Biochemist: The target is a GNAT acetyltransferase domain-containing protein from Cohaesibacter: MDVEIKPFAKEKGDAFRTFLKQCWLDTYISEVGRSATDGLIRSMLGDGVHSLVPGRDEKAYLAYTGARLVGSIICAHRHHFLYVWGLYVAEDMQRRGLGCGLLDRAMMGLHVDTIVEVSVLQASKKARDFYDKLGFRQVGEERYDMGAGNPVPSFILQAPVAHIRNLVDR

The starting minibinder is: MNKEELAKKFAEKHGLDLERLERYIMGDFMADTDIIEAVEGLSEEEQLKKLGKELVKWAKENNLKIPFLFFLYF

This is the structural model for those sequences.
């Protein structure tokens, strides 16, 4: 199946919003419950597409199979760090290397010493396993209030771009 | 309370890692603003609430997103 990764364009905002909502419903209800998941949707998607449009130092890339949006990454390059605040692949398209492809695209052009950082929910075993296989290591913890007033625990994970590229290319 | 202490208290209140908060957005905000003067005379609770509001306002003015703070409206 041919997958094409493209930079986000504003006219794709509605499709992107719909895609993220479905990913969050599919992923987070079982991990953190309906209330927290609805809070995330309200907080991030309640003003339409405005929260999804990348800001000054942010980039978003979308993965397609044909006309179907099947993956996304949003990240921010700030100083010597690439912060991944969201990486999602449609449930039926997982385990096909799309997550690695999106991450590789987001790292394109960055210095090899750049540190990629992500915060993943402690309940999200699939996400933790994905980053573990790419050489990410835990450097801290946080608690996210996903808009429901009941913060959920997360791990802060890091890996250098050079390290990730070596593992993705294998 | 100085800038470092204010940021530390803010991170503690919201369950955030201070080093990540500083490198992600708070350091730039503190360098670019007079937040200590803006919160002078307020209780600690009110200082932290105002810091959050000013941080979100500053981020918007600079076309920056702070996704993890969308849930932390004060």
């Amino acid at each position: 199946m041919d997958v094409e990764i493209k930079p986000f364009a504003k006219e794709k905002g509605d499709a992107f919003r719909t895609f993220l909502k479905q990913c969050w419903l599919d992923t987070y209800i079982s991990e953190v419950g309906r209330s927290a998941t609805d809070g995330l949707i309200r907080s991030m998607l309640g003003d339409g597409v405005h929260s999804l449009v990348p800001g000054r130092d942010e980039k978003a890339y979308l993965a397609y199979t044909g006309a179907r949006l099947v993956g996304s990454i949003i990240c921010a390059h700030r100083h010597h760090f690439l912060y991944v605040w969201g990486l999602y692949v449609a449930e039926d398209m997982q385990r096909r290397g799309l997550g690695c492809g999106l991450l590789d695209r987001a790292m394109m052009g960055l210095h090899v010493d750049t540190i990629v950082e992500v915060s993943v929910l402690q309940a999200s075993k699939k996400a933790r396993d994905f980053y573990d296989k790419l050489g990410f290591r835990q450097v801290g913890e946080e608690r996210y209030d996903m808009g429901a007033g009941n913060p959920v625990p997360s791990f802060i994970l890091q890996a250098p771009v050079a390290h990730i590229r070596n593992l993705v290319d294998r | 309370m100085n800038k470092e202490e204010l940021a530390k208290k803010f991170a503690e209140k919201h369950g955030l890692d201070l080093e990540r908060l500083e490198r992600y957005i708070m350091g730039d905000f503190m360098a670019d603003t007079d937040i200590i003067e803006a919160v002078e005379g307020l209780s600690e609770e009110e200082q932290l609430k105002k810091l959050g509001k000013e941080l979100v306002k500053w981020a918007k003015e600079n076309n920056l997103k702070i996704p993890f703070l969308f849930f932390l409206y004060f």

Structural biologist: All structures and binding effects here are computed, not measured.

Biochemist: What does D17W+F68L do?

Structural biologist: It ranks worse than the start. In a binder loop, Asp17 lies against target Glu142 and Ile156, whereas tryptophan reaches Val139 and Gly140 as well as Ile156. Binder Phe68 rests on target Tyr144, which leucine hardly reaches, and a backbone hydrogen bond to target Arg56 also goes. Lost aromatic packing may matter, but the two changes cannot be separated.

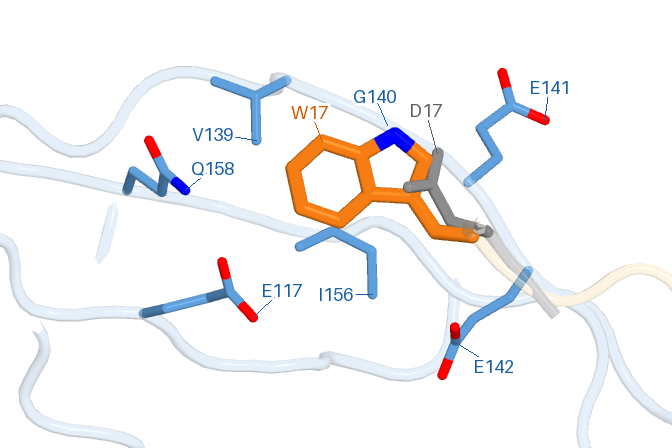
D17W near target Val139, Gly140, Glu142 and Ile156, with the old side chain gray, the new one orange and target residues blue. These views use one predicted model apiece and draw its polar contacts as dashes; the text follows the consensus of the predictions, so the two can differ.

Biochemist: And A31E+N63D?

Structural biologist: Predicted affinity rises, and this design becomes the incumbent. Binder position 31, in a helix, has no steady target contact either way. Loop residue Asp63 keeps the asparagine's packing on target Gly55 and backbone pairing with Arg56, and adds a hydrogen bond to the Arg56 backbone. That could secure the loop, though Glu31 may contribute too.

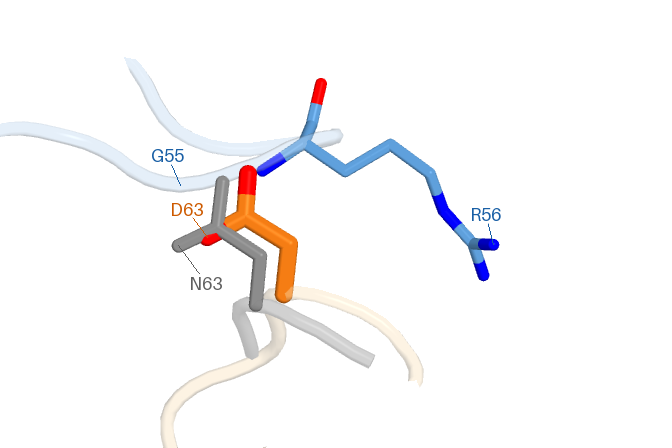
N63D beside target Gly55 and Arg56.

Biochemist: How does Y73L fare?

Structural biologist: It is predicted to be harmless, with no gain, so the incumbent stays. Neither side chain at this position near the binder's C-terminus holds any lasting contact with the target.

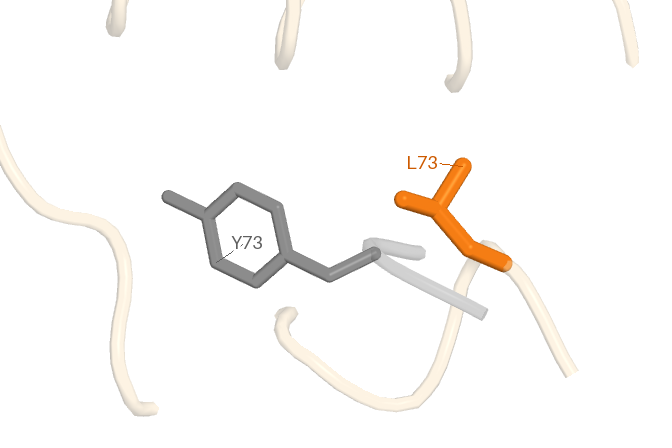
Y73L, with the old binder overlaid on the new pose and no target residue near enough to draw.

Biochemist: What about R20K?

Structural biologist: That scores below the incumbent. From the binder's second helix, Arg20 forms salt bridges with target Glu117 and Glu142. Lysine retains Glu142 and the packing on Ile156 but loses Glu117. The charge is the same, so arginine's longer reach and broad guanidinium group probably suit this acidic patch better.

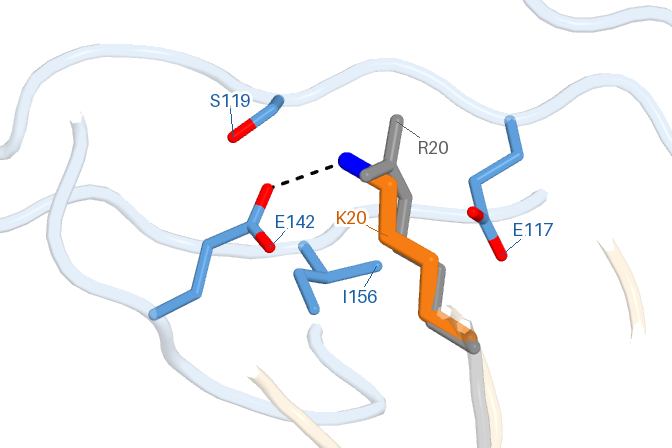
R20K among target Glu117, Glu142 and Ile156.

Biochemist: And R23S, on the same helix?

Structural biologist: It ranks far worse. Binder Arg23 lies on target Phe81, hydrogen-bonds to Tyr83 and makes a salt bridge with Glu117. With serine, no reliable binding arrangement emerges, so I cannot describe new contacts. Presumably a short, neutral side chain replaces neither the packing nor the charge.

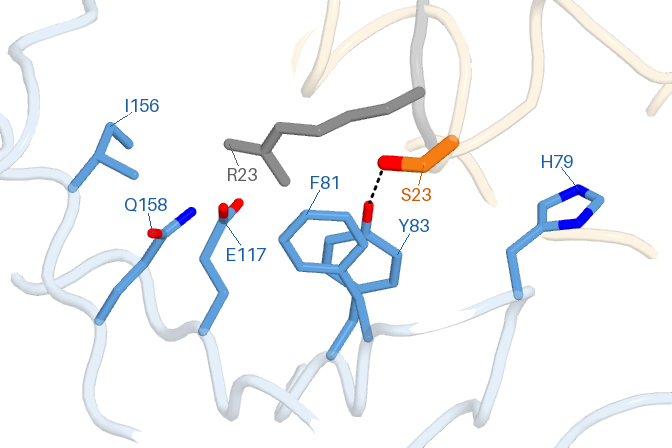
R23S near target Phe81, Tyr83 and Glu117.

Biochemist: What happens with K65H?

Structural biologist: The design ranks level with the incumbent, which stays. Histidine in this binder loop preserves the lysine's packing on target Ser51, Glu58 and Trp85, and its backbone bonds to Glu58 and Arg78. A hydrogen bond replaces the salt bridge to Glu58, and the bond to the Val53 backbone goes. A full positive charge seems dispensable here.

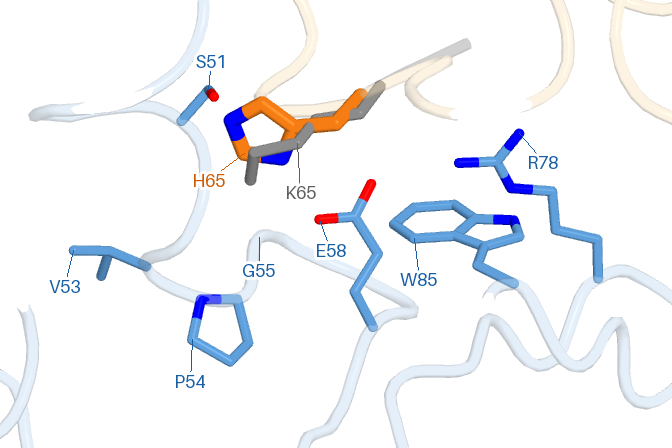
K65H with target Ser51, Val53, Glu58, Arg78 and Trp85.

Biochemist: What is the result of L55F+Y73F?

Structural biologist: Predicted affinity falls sharply. Neither binder position steadily touches the target before or after, so the contacts do not explain it. A bulkier residue at helical position 55 might disturb the binder's fold, but that change is not tested alone.

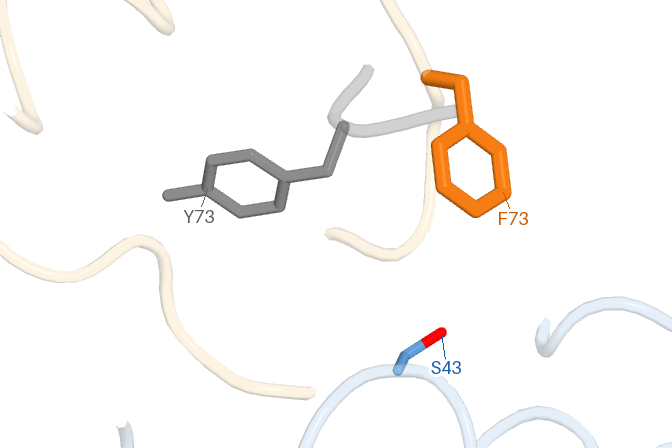
Y73F near target Ser43, with the old binder overlaid on the new pose.

Biochemist: And L16I?

Structural biologist: It is expected to hurt. Both residues only graze target Glu142, yet the binder shifts and its Lys65 loses the salt bridge to target Glu58. Isoleucine branches closer to the backbone, which might reshape this loop, although the local contacts offer no explanation.

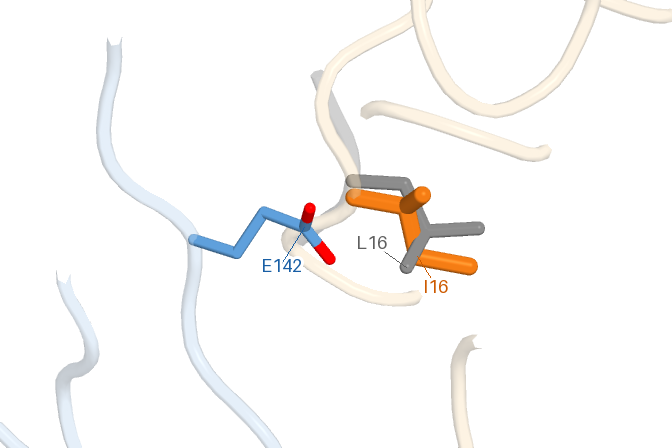
L16I beside target Glu142.

Biochemist: How about Y24W+L64Q?

Structural biologist: The pair scores far below the incumbent. Tyr24, in the binder's second helix, sits against target Arg78, Tyr83 and Trp85 and hydrogen-bonds to Trp85. Tryptophan gives up Trp85 and extends to Phe81, Leu82 and Glu117. In the binder loop, Leu64 rests on target Arg56, while glutamine bonds to Arg78 instead. The new contacts apparently do not make up for the old, and either change could be responsible.

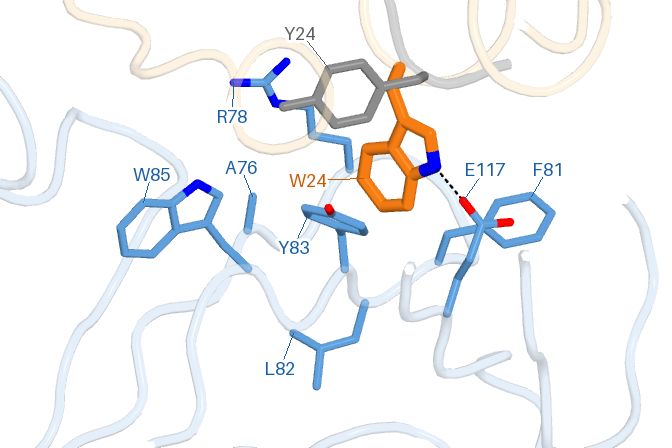
Y24W among target Arg78, Phe81, Tyr83, Trp85 and Glu117.

Biochemist: What does H14E+F71L give?

Structural biologist: A design that ranks worse. Position 14, in the binder's first helix, only brushes target Arg143 as either residue. Loop residue Phe71 leans on target Asp145, whereas leucine merely skims Tyr144. The binder moves, and its Tyr24 loses the hydrogen bond to target Trp85. Removing the ring is a plausible cause, but Glu14 cannot be excluded.

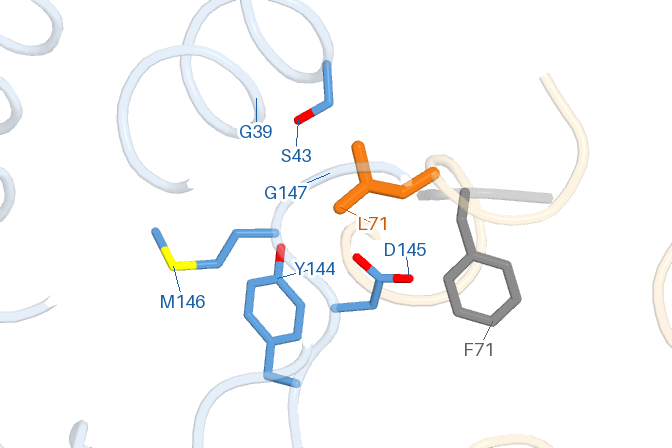
F71L near target Tyr144 and Asp145.

Biochemist: And P67R?

Structural biologist: It is predicted to be helpful and becomes the incumbent, with A31E+N63D retained. Proline in this binder loop contacts just target Trp85. Arginine also lies along Glu58 and Ile74, forms a salt bridge with Glu58, and hydrogen-bonds to the backbone of Ser51 and Val53. The site seems to suit a long hydrocarbon stem with a charged, hydrogen-donating tip.

The binder also resettles. Its Phe70 gains target Leu121, and its Arg23 and Asn62 gain backbone bonds to target Tyr83 and Arg56, respectively. In exchange, binder Lys65 loses its polar links to target Glu58, and binder Tyr24 its bond to target Trp85.

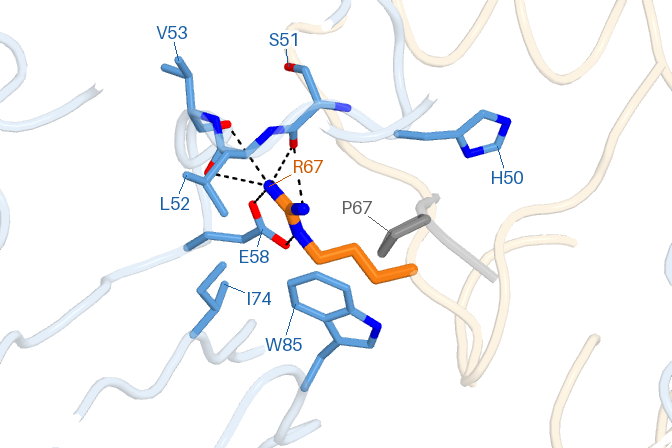
P67R with target Ser51, Val53, Glu58, Ile74 and Trp85.

Biochemist: What about F70Y?

Structural biologist: Predicted affinity is essentially unchanged, so phenylalanine stays. This binder loop residue nestles among target Tyr28, Leu40, Leu121, Tyr144, Met146 and Val152. Tyrosine keeps Leu40, Tyr144 and Met146 but trades the others for Ser43 and Met44, while binder Arg67 loses its bond to target Val53. This largely hydrophobic surface appears to accept either ring.

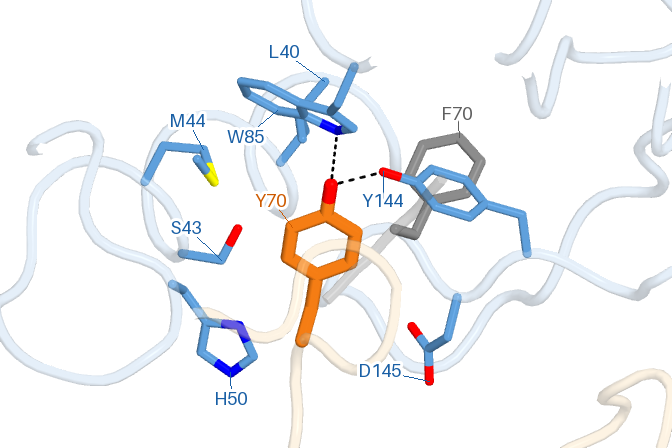
F70Y near target Leu40, Ser43, Met44 and Tyr144, with the old binder overlaid on the new pose.

Biochemist: How does R23L+F70V compare?

Structural biologist: It ranks far worse, and the binder shifts. Leu23 lacks the arginine's salt bridge to target Glu117 and scarcely reaches His79, Phe81 or Tyr83. Val70 loses the ring's broad packing, keeping only a glancing contact with target Tyr144. Both losses could matter, in unknown proportions.

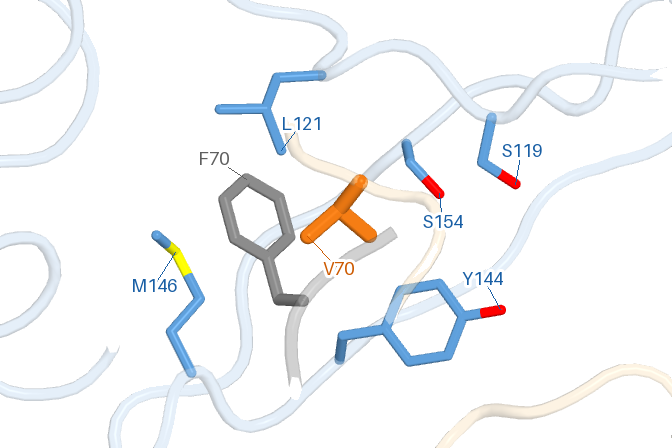
F70V near target Leu121, Tyr144 and Met146, with the old binder overlaid on the new pose.

Biochemist: And R67M?

Structural biologist: That is expected to hurt badly. Methionine touches only target Ser51, losing arginine's hydrogen bonds, its salt bridge with Glu58 and its packing on Ile74 and Trp85. The binder moves, and its Phe70 leaves target Leu121. Length alone seems insufficient: like proline, methionine lacks the polar tip that probably fixes arginine in place.

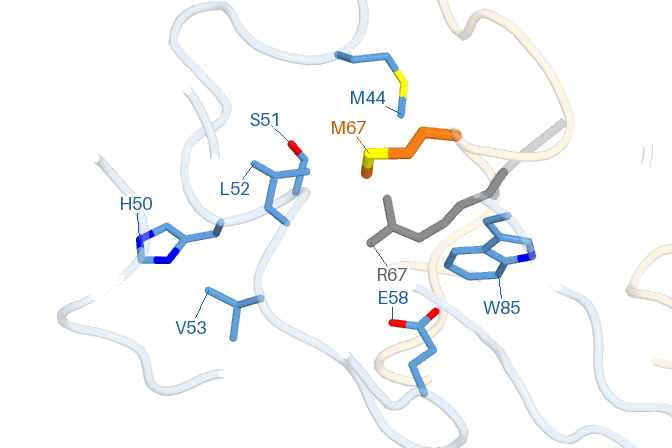
R67M with target Ser51, Val53, Glu58 and Trp85.

Biochemist: What does R23G do?

Structural biologist: It scores well below the incumbent, a large drop. Glycine retains the backbone bond to target Tyr83 but loses Phe81 and the Glu117 salt bridge. As the binder shifts, its Phe70 exchanges target Leu121 and Met146 for Trp85. Together with serine, this points to the arginine side chain as an anchor, though glycine may also loosen the helix.

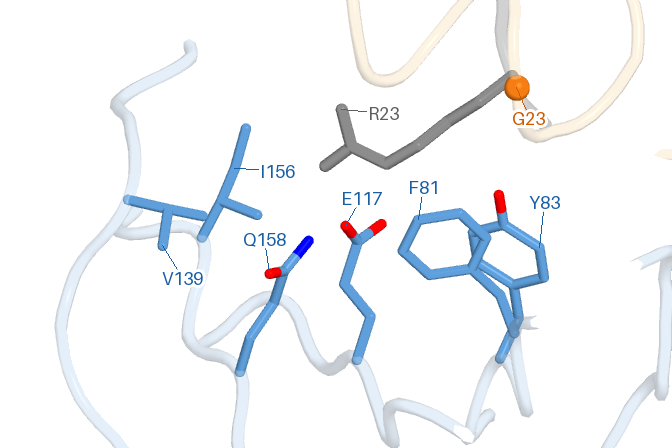
R23G near target Phe81, Tyr83 and Glu117.

Biochemist: And H14F?

Structural biologist: It ranks about the same, and the incumbent stays. Either ring at this binder position makes only marginal contact with target Arg143, so there seems little to gain or lose.

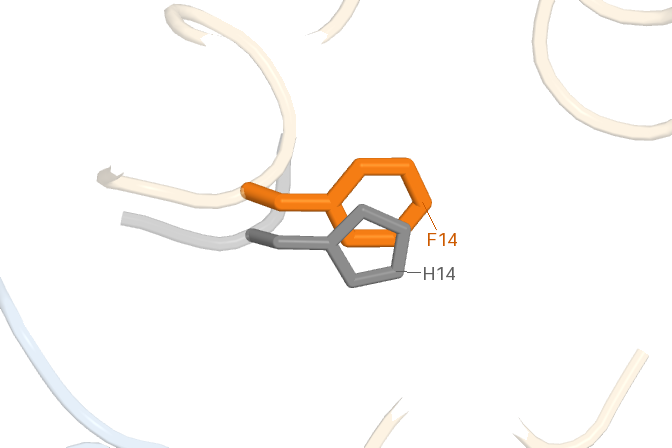
H14F, with no target residue near enough to draw.

Biochemist: Which design is best overall?

Structural biologist: The one carrying A31E+N63D+P67R, which ranks far better than the start and has a confidently predicted interface: MNKEELAKKFAEKHGLDLERLERYIMGDFMEDTDIIEAVEGLSEEEQLKKLGKELVKWAKENDLKIRFLFFLYF

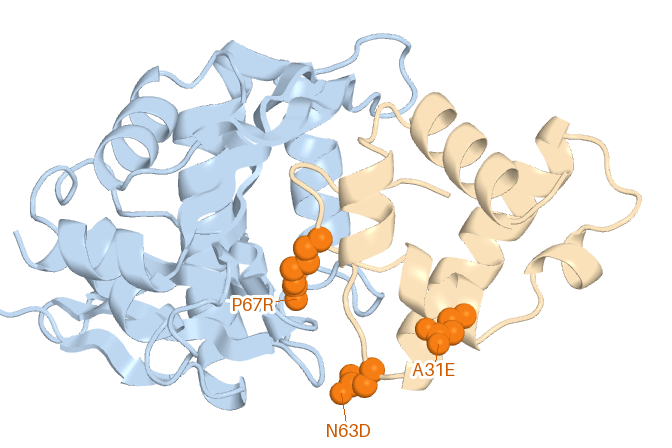
The final complex, with the target pale blue, the binder pale orange and side chains that differ from the start as orange spheres.

Biochemist: So what does this target want from a binder?

Structural biologist: The predictions favor arginine at three binder positions. Arg20 and Arg23 meet target Glu117 while packing on Ile156 and Phe81, respectively. Arg67 pairs with target Glu58, bonds to the Ser51 and Val53 backbone, and lies against Ile74 and Trp85.

They also favor an aromatic ring at binder position 70, phenylalanine or tyrosine, against target Leu40, Tyr144 and Met146. Aspartate at 63 beside the target's Gly55–Arg56 loop, with Glu31, is worth keeping. So are binder Tyr24, Phe68 and Phe71, although all this evidence on positions 24, 31, 63, 68 and 71 comes from paired changes. Position 65 accepts lysine or histidine, and phenylalanine at 14 or leucine at 73 makes little difference.

The models argue against lysine at 20, small or uncharged residues at 23, proline or methionine at 67, and isoleucine at 16. Even positions that hardly touch the target need care, since changes there can lower predicted affinity too.